# Redesigning a nanobody against Helicobacter Cpp29

The target, Cpp29 from Helicobacter (possibly a single domain of it): MFGTRFELDEEKILREDIYDLDEMYAKIEELATKRAGLTKVSKNHYEFRGEKNAQAHLGILVFNCLKHCDWFAKNVKSWDWLGDSNNPNYVGDLIALFQKDKDNEIWQNRQ

The starting binder, a 125-residue nanobody: QVQLVESGGGLVQTGGSLRLSCAASGRVSSIVALGWFRQAPGKEREFVSSIYRILPFTFYANSVKGRFTISRDNAKNTVYLQMNSLKAEDTAVYYCAAMLEATDEYYDPSVYAYWGQGTQVTVSS

Predicted starting complex, target first:
Amino acid sequence: MFGTRFELDEEKILREDIYDLDEMYAKIEELATKRAGLTKVSKNHYEFRGEKNAQAHLGILVFNCLKHCDWFAKNVKSWDWLGDSNNPNYVGDLIALFQKDKDNEIWQNRQ
Amino acid sequence: QVQLVESGGGLVQTGGSLRLSCAASGRVSSIVALGWFRQAPGKEREFVSSIYRILPFTFYANSVKGRFTISRDNAKNTVYLQMNSLKAEDTAVYYCAAMLEATDEYYDPSVYAYWGQGTQVTVSS
């Protein structure tokens, strides 16, 4: 079961009142499902899973969609990929990966 | 404005090993993934393997799974293809290619924007 999950800083989003929280969740769902081809975990808008070709679909979500989204980078508290060929319970930190990439200005300056 | 330079090709006997390198330069931050393709005489260019620049995900053609390993060294902007248990059918020109937008069609040469000059691999009995 390969996938991704995230946690938004809802208190910050509501306090700053720049973005509508429900619209932000709706946009992430659209990107993860319709654009990237992942499947929403039932009753949960924080977690998306793939089956066949899940790693390529996660690449679409990550690189084409969310990597470029300033509104996501500034408001996400955690963002992980889930699963590894040797450990189906593996959890990898996507924020840390992008912060190690010195050329990724949005994620370097997310605060 | 990405340049790719392959190296490491040569002549090797069946069962042998070679390691190919692909050095990327220019706007390397625009690269989502680097891939290896190969083309034998009279055949179409076919996918061999690819790796994301940032994510630790790799992809392989079925014909090379278990024999070839792709890896990267991001400090050098270089990817490697370790080719083991080589067969006559692996004889081809091997090309490095750069993908700028992720896709689930990663095996399709048309989704790669930049290409290297190629390096010849010849497997003889």

The site centers on a target helix carrying Gln55, Ala56, Gly59, Ile60 and Phe63, with Trp81, Leu97 and Phe98 nearby and Lys67, Asp101 and Asp103 forming a charged edge. The nanobody reaches it with all three of its binding loops, CDR1, CDR2 and CDR3. Numbering runs sequentially along each chain rather than following an antibody scheme.

None of these binders has been made or tested; every structure and binding effect is predicted. Each design modifies the working design, meaning the best so far, and is compared with it.

## Design 1: L55V and D104E

The binder's Leu55, in CDR2, rests against target Val62 and Phe63, while its Asp104, in CDR3, hydrogen-bonds to target Asn53 and His57. This variant's affinity is estimated to be higher than the starting binder's, so it becomes the working design.

Val55 now touches target Phe63 and Trp81, and the binder's Pro56 trades Trp81 for target Asp84 and Tyr90. Glu104 keeps a hydrogen bond to target His57. The shorter valine may let CDR2 settle differently, but this pair alone cannot tell us which change matters.

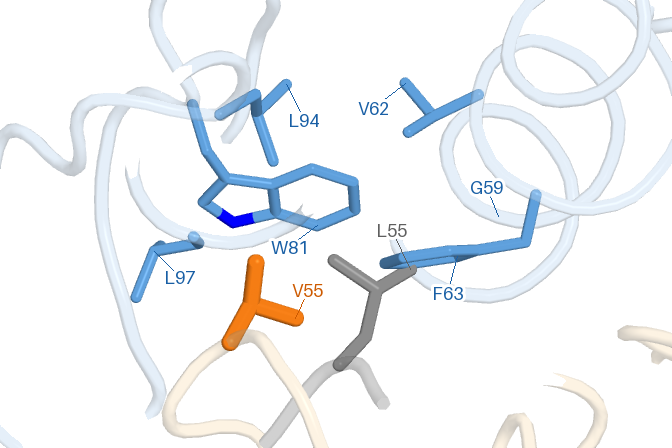
L55V near target Val62, Phe63 and Trp81, with the old side chain gray, the new one orange and target residues blue. Dashes in these pictures mark polar contacts in a single prediction; some don't hold up in repeat predictions, and the text doesn't count them.

## Design 2: E104D

The binder's Glu104 lies against target Asn53 and hydrogen-bonds to target His57. On restoring aspartate, predicted affinity is neither gained nor lost, and the working design keeps Glu104.

Asp104 only grazes target Ala56 and His57. The hydrogen bond therefore seems dispensable, which points to L55V as the source of the earlier gain.

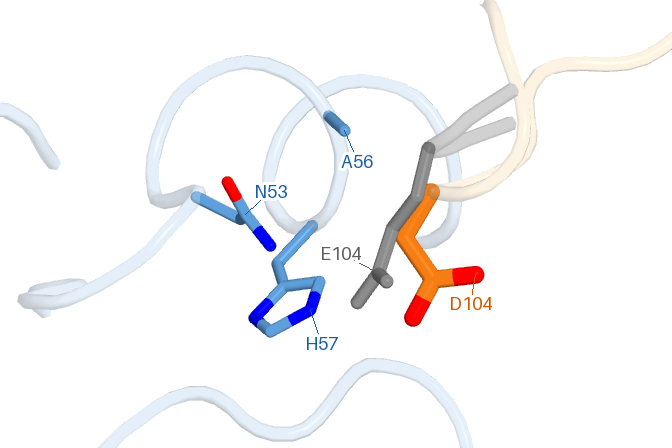
E104D with target Asn53, Ala56 and His57.

## Design 3: R53K and Y106N

In CDR2, Arg53 forms a salt bridge with target Asp101, close to the like charge of target Lys67. Tyr106, in CDR3, has no consistent partner. The computed outcome is strongly negative for binding, and neither change is kept.

Neither new residue holds a contact. Lysine retains the charge but lacks arginine's reach and broad hydrogen-bonding head, so the lost salt bridge is a plausible cause, though Y106N may contribute.

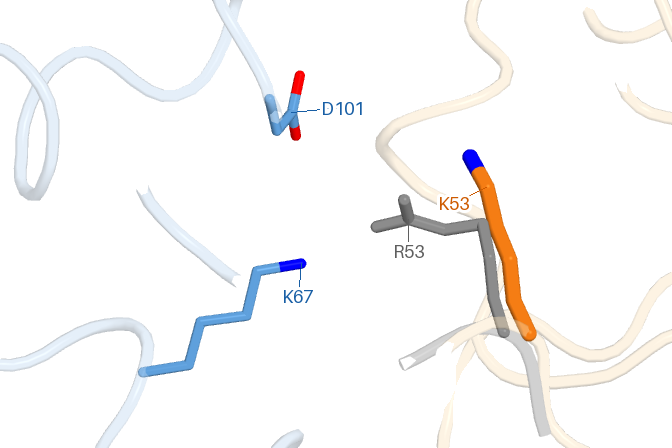
R53K with target Lys67 and Asp101.

## Design 4: Y52H

The binder's Tyr52, in CDR2, packs against target Phe63. With Y52H, predicted binding weakens sharply, so tyrosine stays.

His52 hardly reaches Phe63. Its smaller, more polar ring probably covers this hydrophobic surface less well.

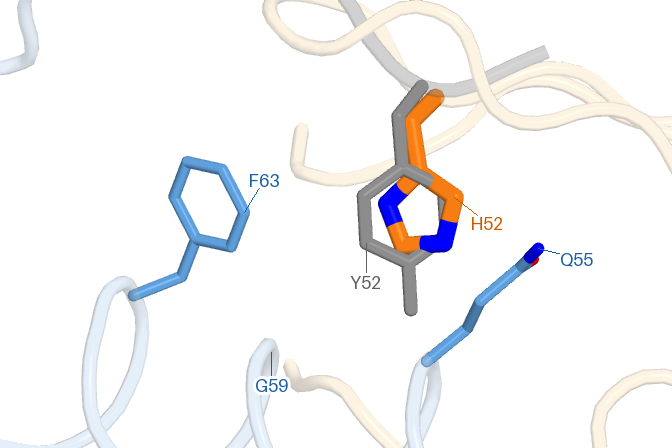
Y52H with target Gln55, Gly59 and Phe63.

## Design 5: A102L

Ala102, in CDR3, sits against target Gly59 and Ile60 and makes a backbone hydrogen bond to target Asn64. The A102L variant's affinity is estimated to be far lower than the working design's, and it is set aside.

The binder can no longer be placed reliably, so there are no new contacts to read. Glycine lets a partner approach a helix closely, and leucine is probably too long for that narrow gap.

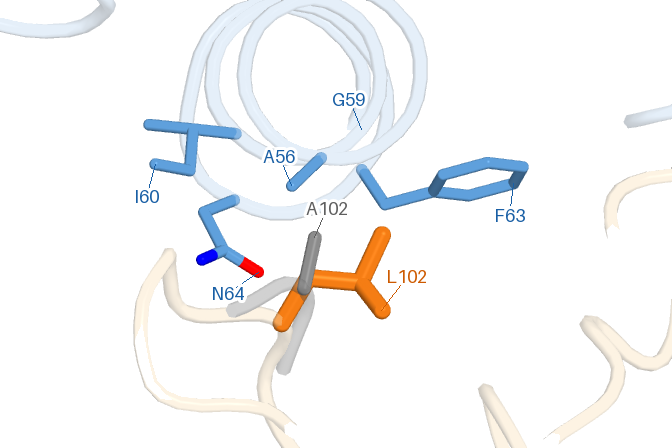
A102L with target Gly59, Ile60 and Asn64.

## Design 6: S29V and T103I

Ser29, in CDR1, touches target Asp101, hydrogen-bonds to target Asp103 and makes a backbone hydrogen bond to target Lys67. The binder's Thr103, in CDR3, brushes target Ala56. As a result of these changes, much predicted affinity is lost, and both are dropped.

Val29 retains the Asp101 contact but neither hydrogen bond, while Ile103 only skims target Ala56 and Ile60. A hydrophobic group seems a poor substitute for a hydroxyl at this charged edge, although the two effects are not separated.

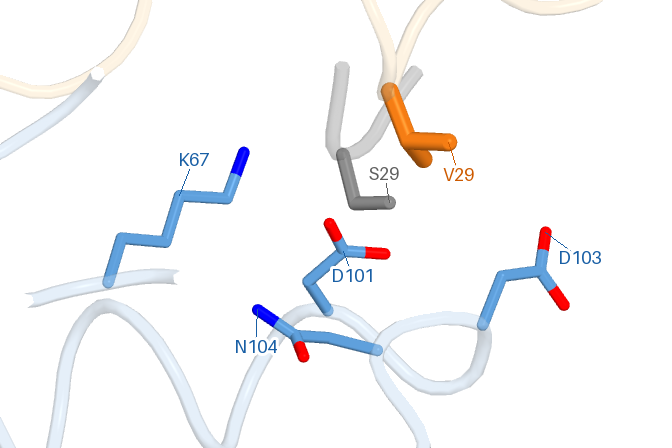
S29V with target Lys67, Asp101 and Asp103.

## Design 7: S29G and Y106H

These changes replace the binder's Ser29, with its hydrogen bonds to target Lys67 and Asp103, and its unpartnered Tyr106. Against the working design, the computed outcome is negative for binding, so neither is carried forward.

Gly29 makes only glancing contact with the charged edge, and His106 finds no lasting partner. Both designs lacking Ser29 lose its hydrogen bonds and fare worse, which suggests the serine matters, though each carries a second change.

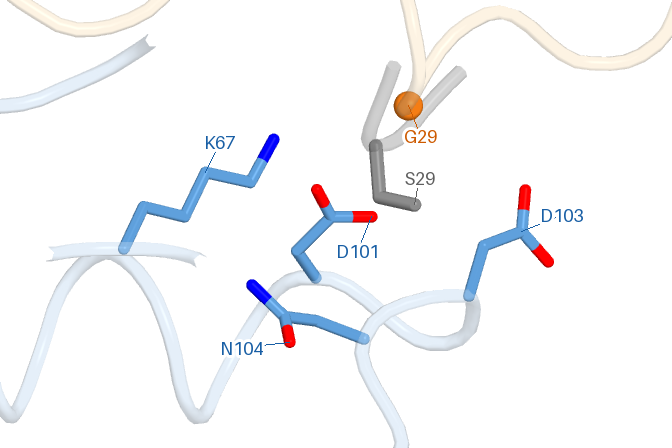
S29G with target Lys67, Asp101 and Asp103.

## Design 8: F57V

The binder's Phe57, in CDR2, lies against target Phe2, Gln55, Trp81 and Asp84. With F57V, predicted binding improves, and this becomes the working design.

Val57 keeps those partners except Phe2. The binder's Tyr52 gains target Gly59 and Trp81, while its Val55 slips off target Phe63. Removing the bulky ring may let the loop seat more closely, so a smaller residue can benefit its neighbors.

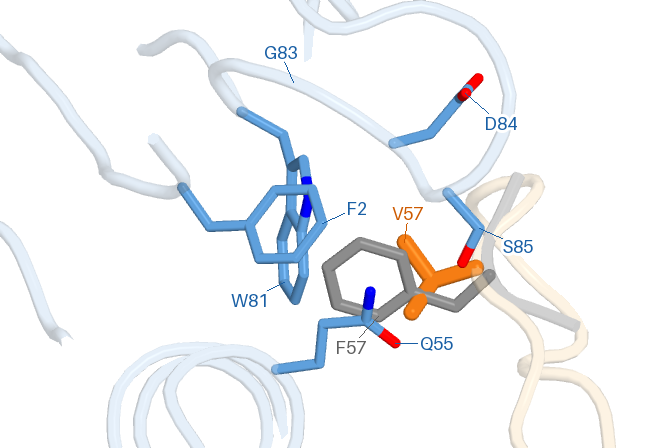
F57V with target Phe2, Gln55, Trp81 and Asp84.

## Design 9: Y106G

In the new working design, the binder's Tyr106 lightly touches target Asn53 and Ala56. The Y106G variant's estimated affinity is close to the working design's, which remains unchanged.

Gly106 makes no stable contact. Since the whole side chain appears expendable, the losses in designs 3 and 7 more likely arise from binder positions 53 and 29.

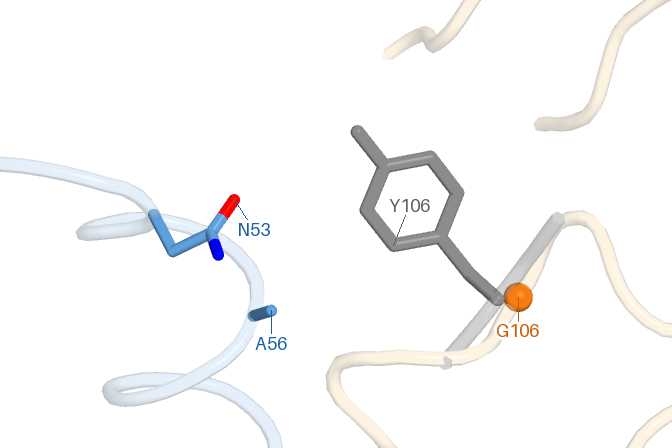
Y106G with target Asn53 and Ala56.

## Design 10: Y52L and V55M

The binder's Tyr52 now contacts target Gln55, Gly59, Phe63 and Trp81 and hydrogen-bonds to the Gln55 backbone. Its Val55 rests on target Trp81. With these replacements, predicted affinity is lost, and both are discarded.

Leu52 retains only Trp81. Met55 extends to target Tyr90 and Leu97, but the binder's Ile54 loses Leu97. Methionine may be displacing its neighbor, and leucine lacks tyrosine's ring and hydroxyl; either could explain the result.

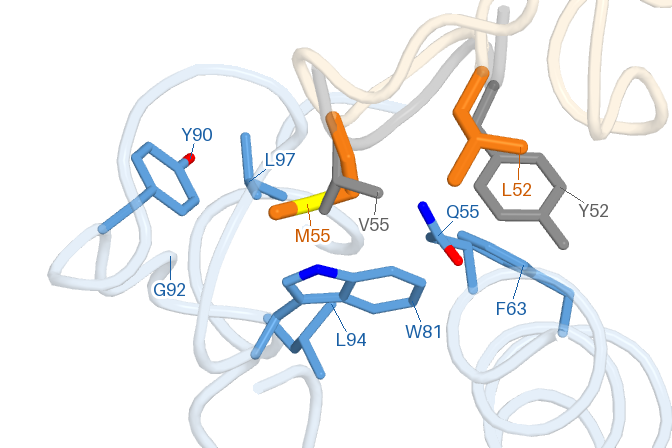
Y52L and V55M with target Gln55, Phe63, Trp81, Tyr90 and Leu97.

## Design 11: A102V and Y106V

The binder's Ala102 fits against target Gly59 and Ile60, while its Tyr106 just reaches target Asn53 and Ala56. The computed outcome is flat for binding, so the working design stands.

Val102 preserves the backbone hydrogen bond to target Asn64 and adds target Ala56 and Phe63 to its contacts. Val106 has no regular partner. The gap apparently accepts valine, which is shorter than leucine, but the extra contact brings no evident reward.

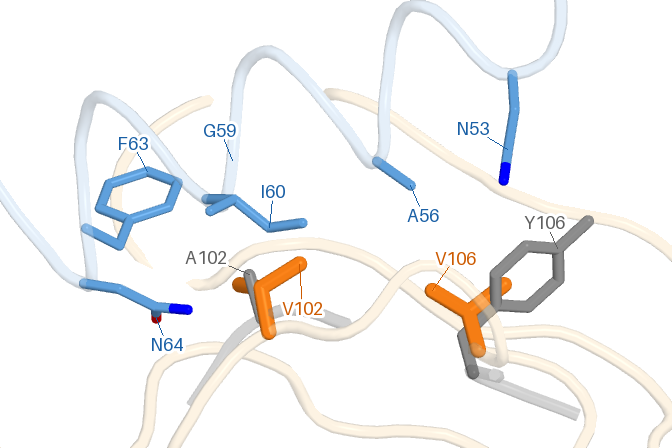
A102V and Y106V with target Asn53, Ala56, Gly59, Ile60, Phe63 and Asn64.

## Design 12: F59H

The binder's Phe59, in CDR2, leans on target Gln55. With F59H, predicted binding holds steady, and phenylalanine is retained.

His59 makes only faint contact with Gln55, while the binder's Val55 and Glu104 regain target Phe63 and Asn53, respectively. Position 59 seems peripheral enough to accept a more polar ring.

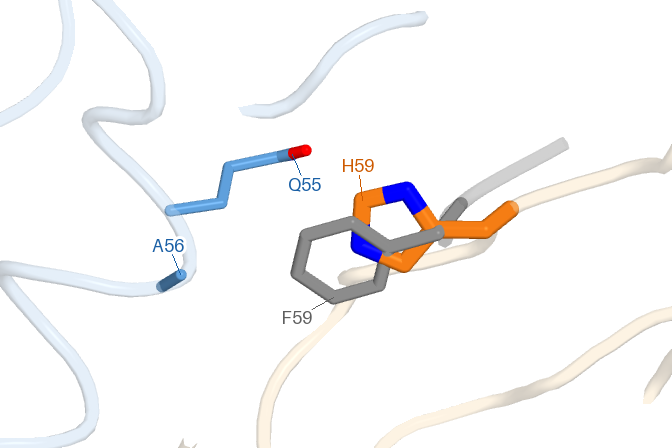
F59H with target Gln55 and Ala56.

## Design 13: P56N and A102Y

The binder's Pro56, in CDR2, touches target Tyr90, and its Ala102 lies against target Gly59 and Ile60. This variant's affinity is estimated to be far below the working design's, and it goes no further.

No dependable binding orientation emerges. Tyrosine probably overfills the space at position 102, as leucine seems to, but losing proline's backbone constraint could also hurt.

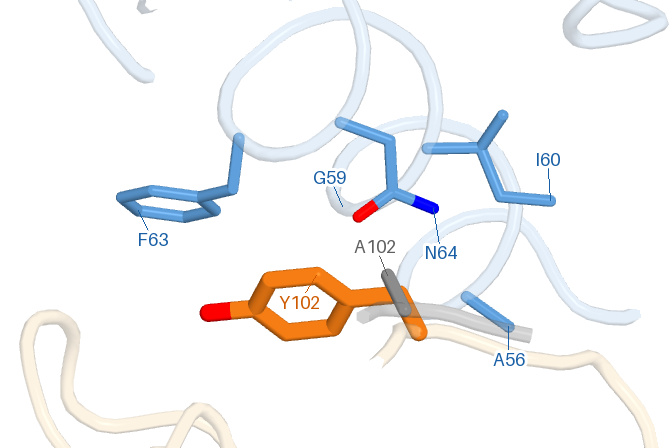
A102Y with target Gly59, Ile60, Phe63 and Asn64.

## Design 14: I54Y

Ile54, in CDR2, sits on the hydrophobic patch of target Phe63, Leu97 and Phe98. As a result of I54Y, predicted affinity barely moves, and isoleucine stays.

Tyr54 keeps the patch, reaches target Lys67 and hydrogen-bonds to target Asp101. There appears to be room for a ring here, though the contacts do not explain why the additions bring no gain.

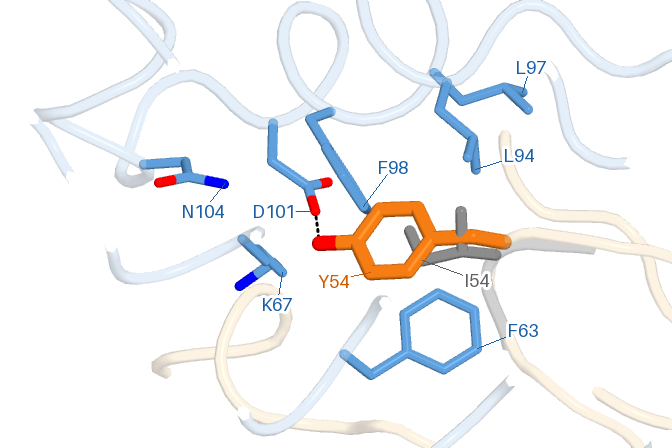
I54Y with target Phe63, Lys67, Leu97, Phe98 and Asp101.

## Design 15: V57P and E104D

The binder's Val57 touches target Gln55, Trp81 and Asp84, and its Glu104 hydrogen-bonds to target His57. The computed outcome is positive for binding, and both changes enter the working design.

Pro57 keeps Gln55 and Trp81, Asp104 rests against target Asn53, and the binder's Val55 recovers target Phe63. E104D alone was flat in an earlier background, making proline the likelier contributor, though it is not tested alone. It is compact like valine and may also stiffen CDR2 in a suitable shape.

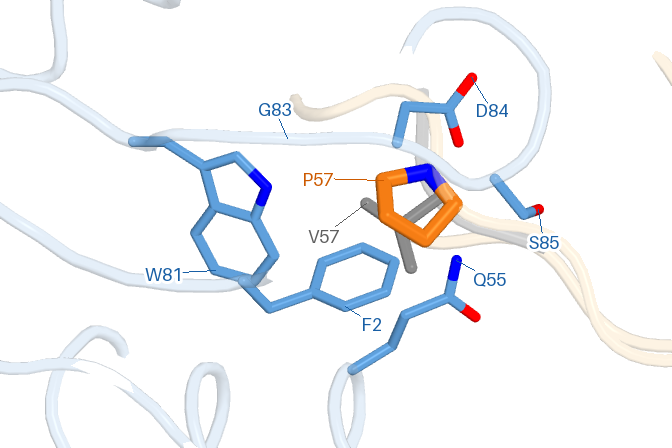
V57P with target Gln55, Trp81 and Asp84.

## Design 16: P57F and A102E

The binder's Pro57 contacts target Gln55 and Trp81, while its Ala102 meets target Gly59, Ile60 and Asn64. With P57F and A102E, predicted binding weakens greatly, and neither is kept.

The binder shifts position. Phe57 touches only Trp81, and Glu102 merely brushes target Gln55 and Ala56, without the hydrogen bond to Asn64. A long, charged side chain probably cannot occupy alanine's snug, nonpolar spot, and restoring bulk at binder position 57 may add to the cost.

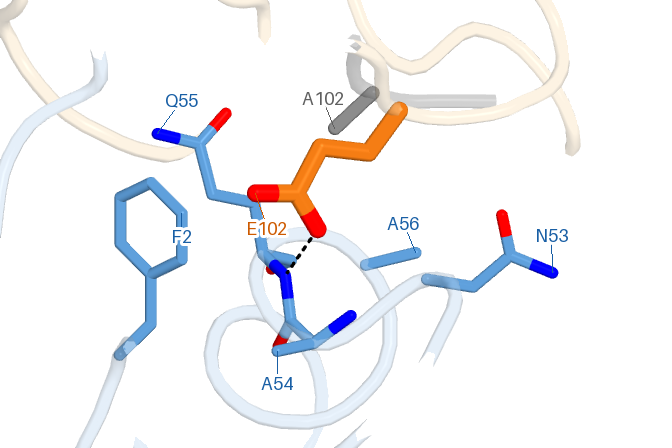
A102E with target Asn53, Gln55 and Ala56, the previous binder overlaid on the new pose.

## The final design

The best overall is design 15: QVQLVESGGGLVQTGGSLRLSCAASGRVSSIVALGWFRQAPGKEREFVSSIYRIVPPTFYANSVKGRFTISRDNAKNTVYLQMNSLKAEDTAVYYCAAMLEATDEYYDPSVYAYWGQGTQVTVSS

It differs from the start only by L55V and F57P, since position 104 has returned to aspartate. Its predicted binding is far better than the starting binder's, and its interface is modelled with confidence.

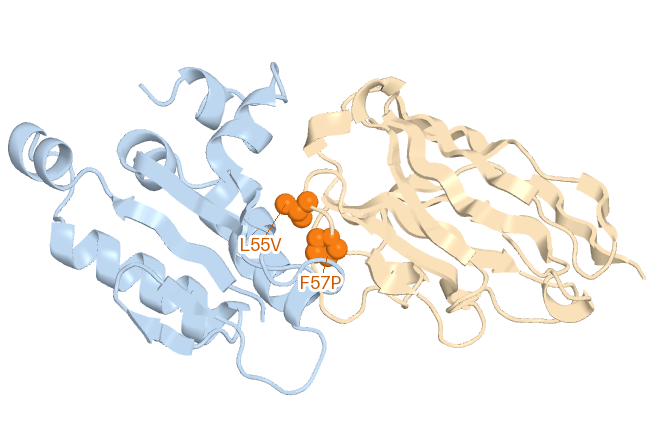
The final complex, with the target pale blue, the binder pale orange and side chains that differ from the start as orange spheres.

## What this target wants

The predictions favor a CDR2 that fits closely over target Phe63 and Trp81. That means tyrosine at binder position 52, a sizable hydrophobic or aromatic residue at 54, and compact residues at 55 and 57, with valine and proline the best combination tried. At the charged edge, they favor keeping the binder's Ser29 hydrogen-bonded to target Lys67 and Asp103, and its Arg53 paired with target Asp101.

In CDR3, they favor alanine or valine at position 102, against target Gly59 and Ile60, with the backbone hydrogen bond to target Asn64 intact. Binder positions 59, 104 and 106 appear more forgiving. The changes to avoid are long or charged side chains at 102, a bulky ring at 57, and replacements that strip away the contacts of the binder's Ser29, Tyr52 or Arg53.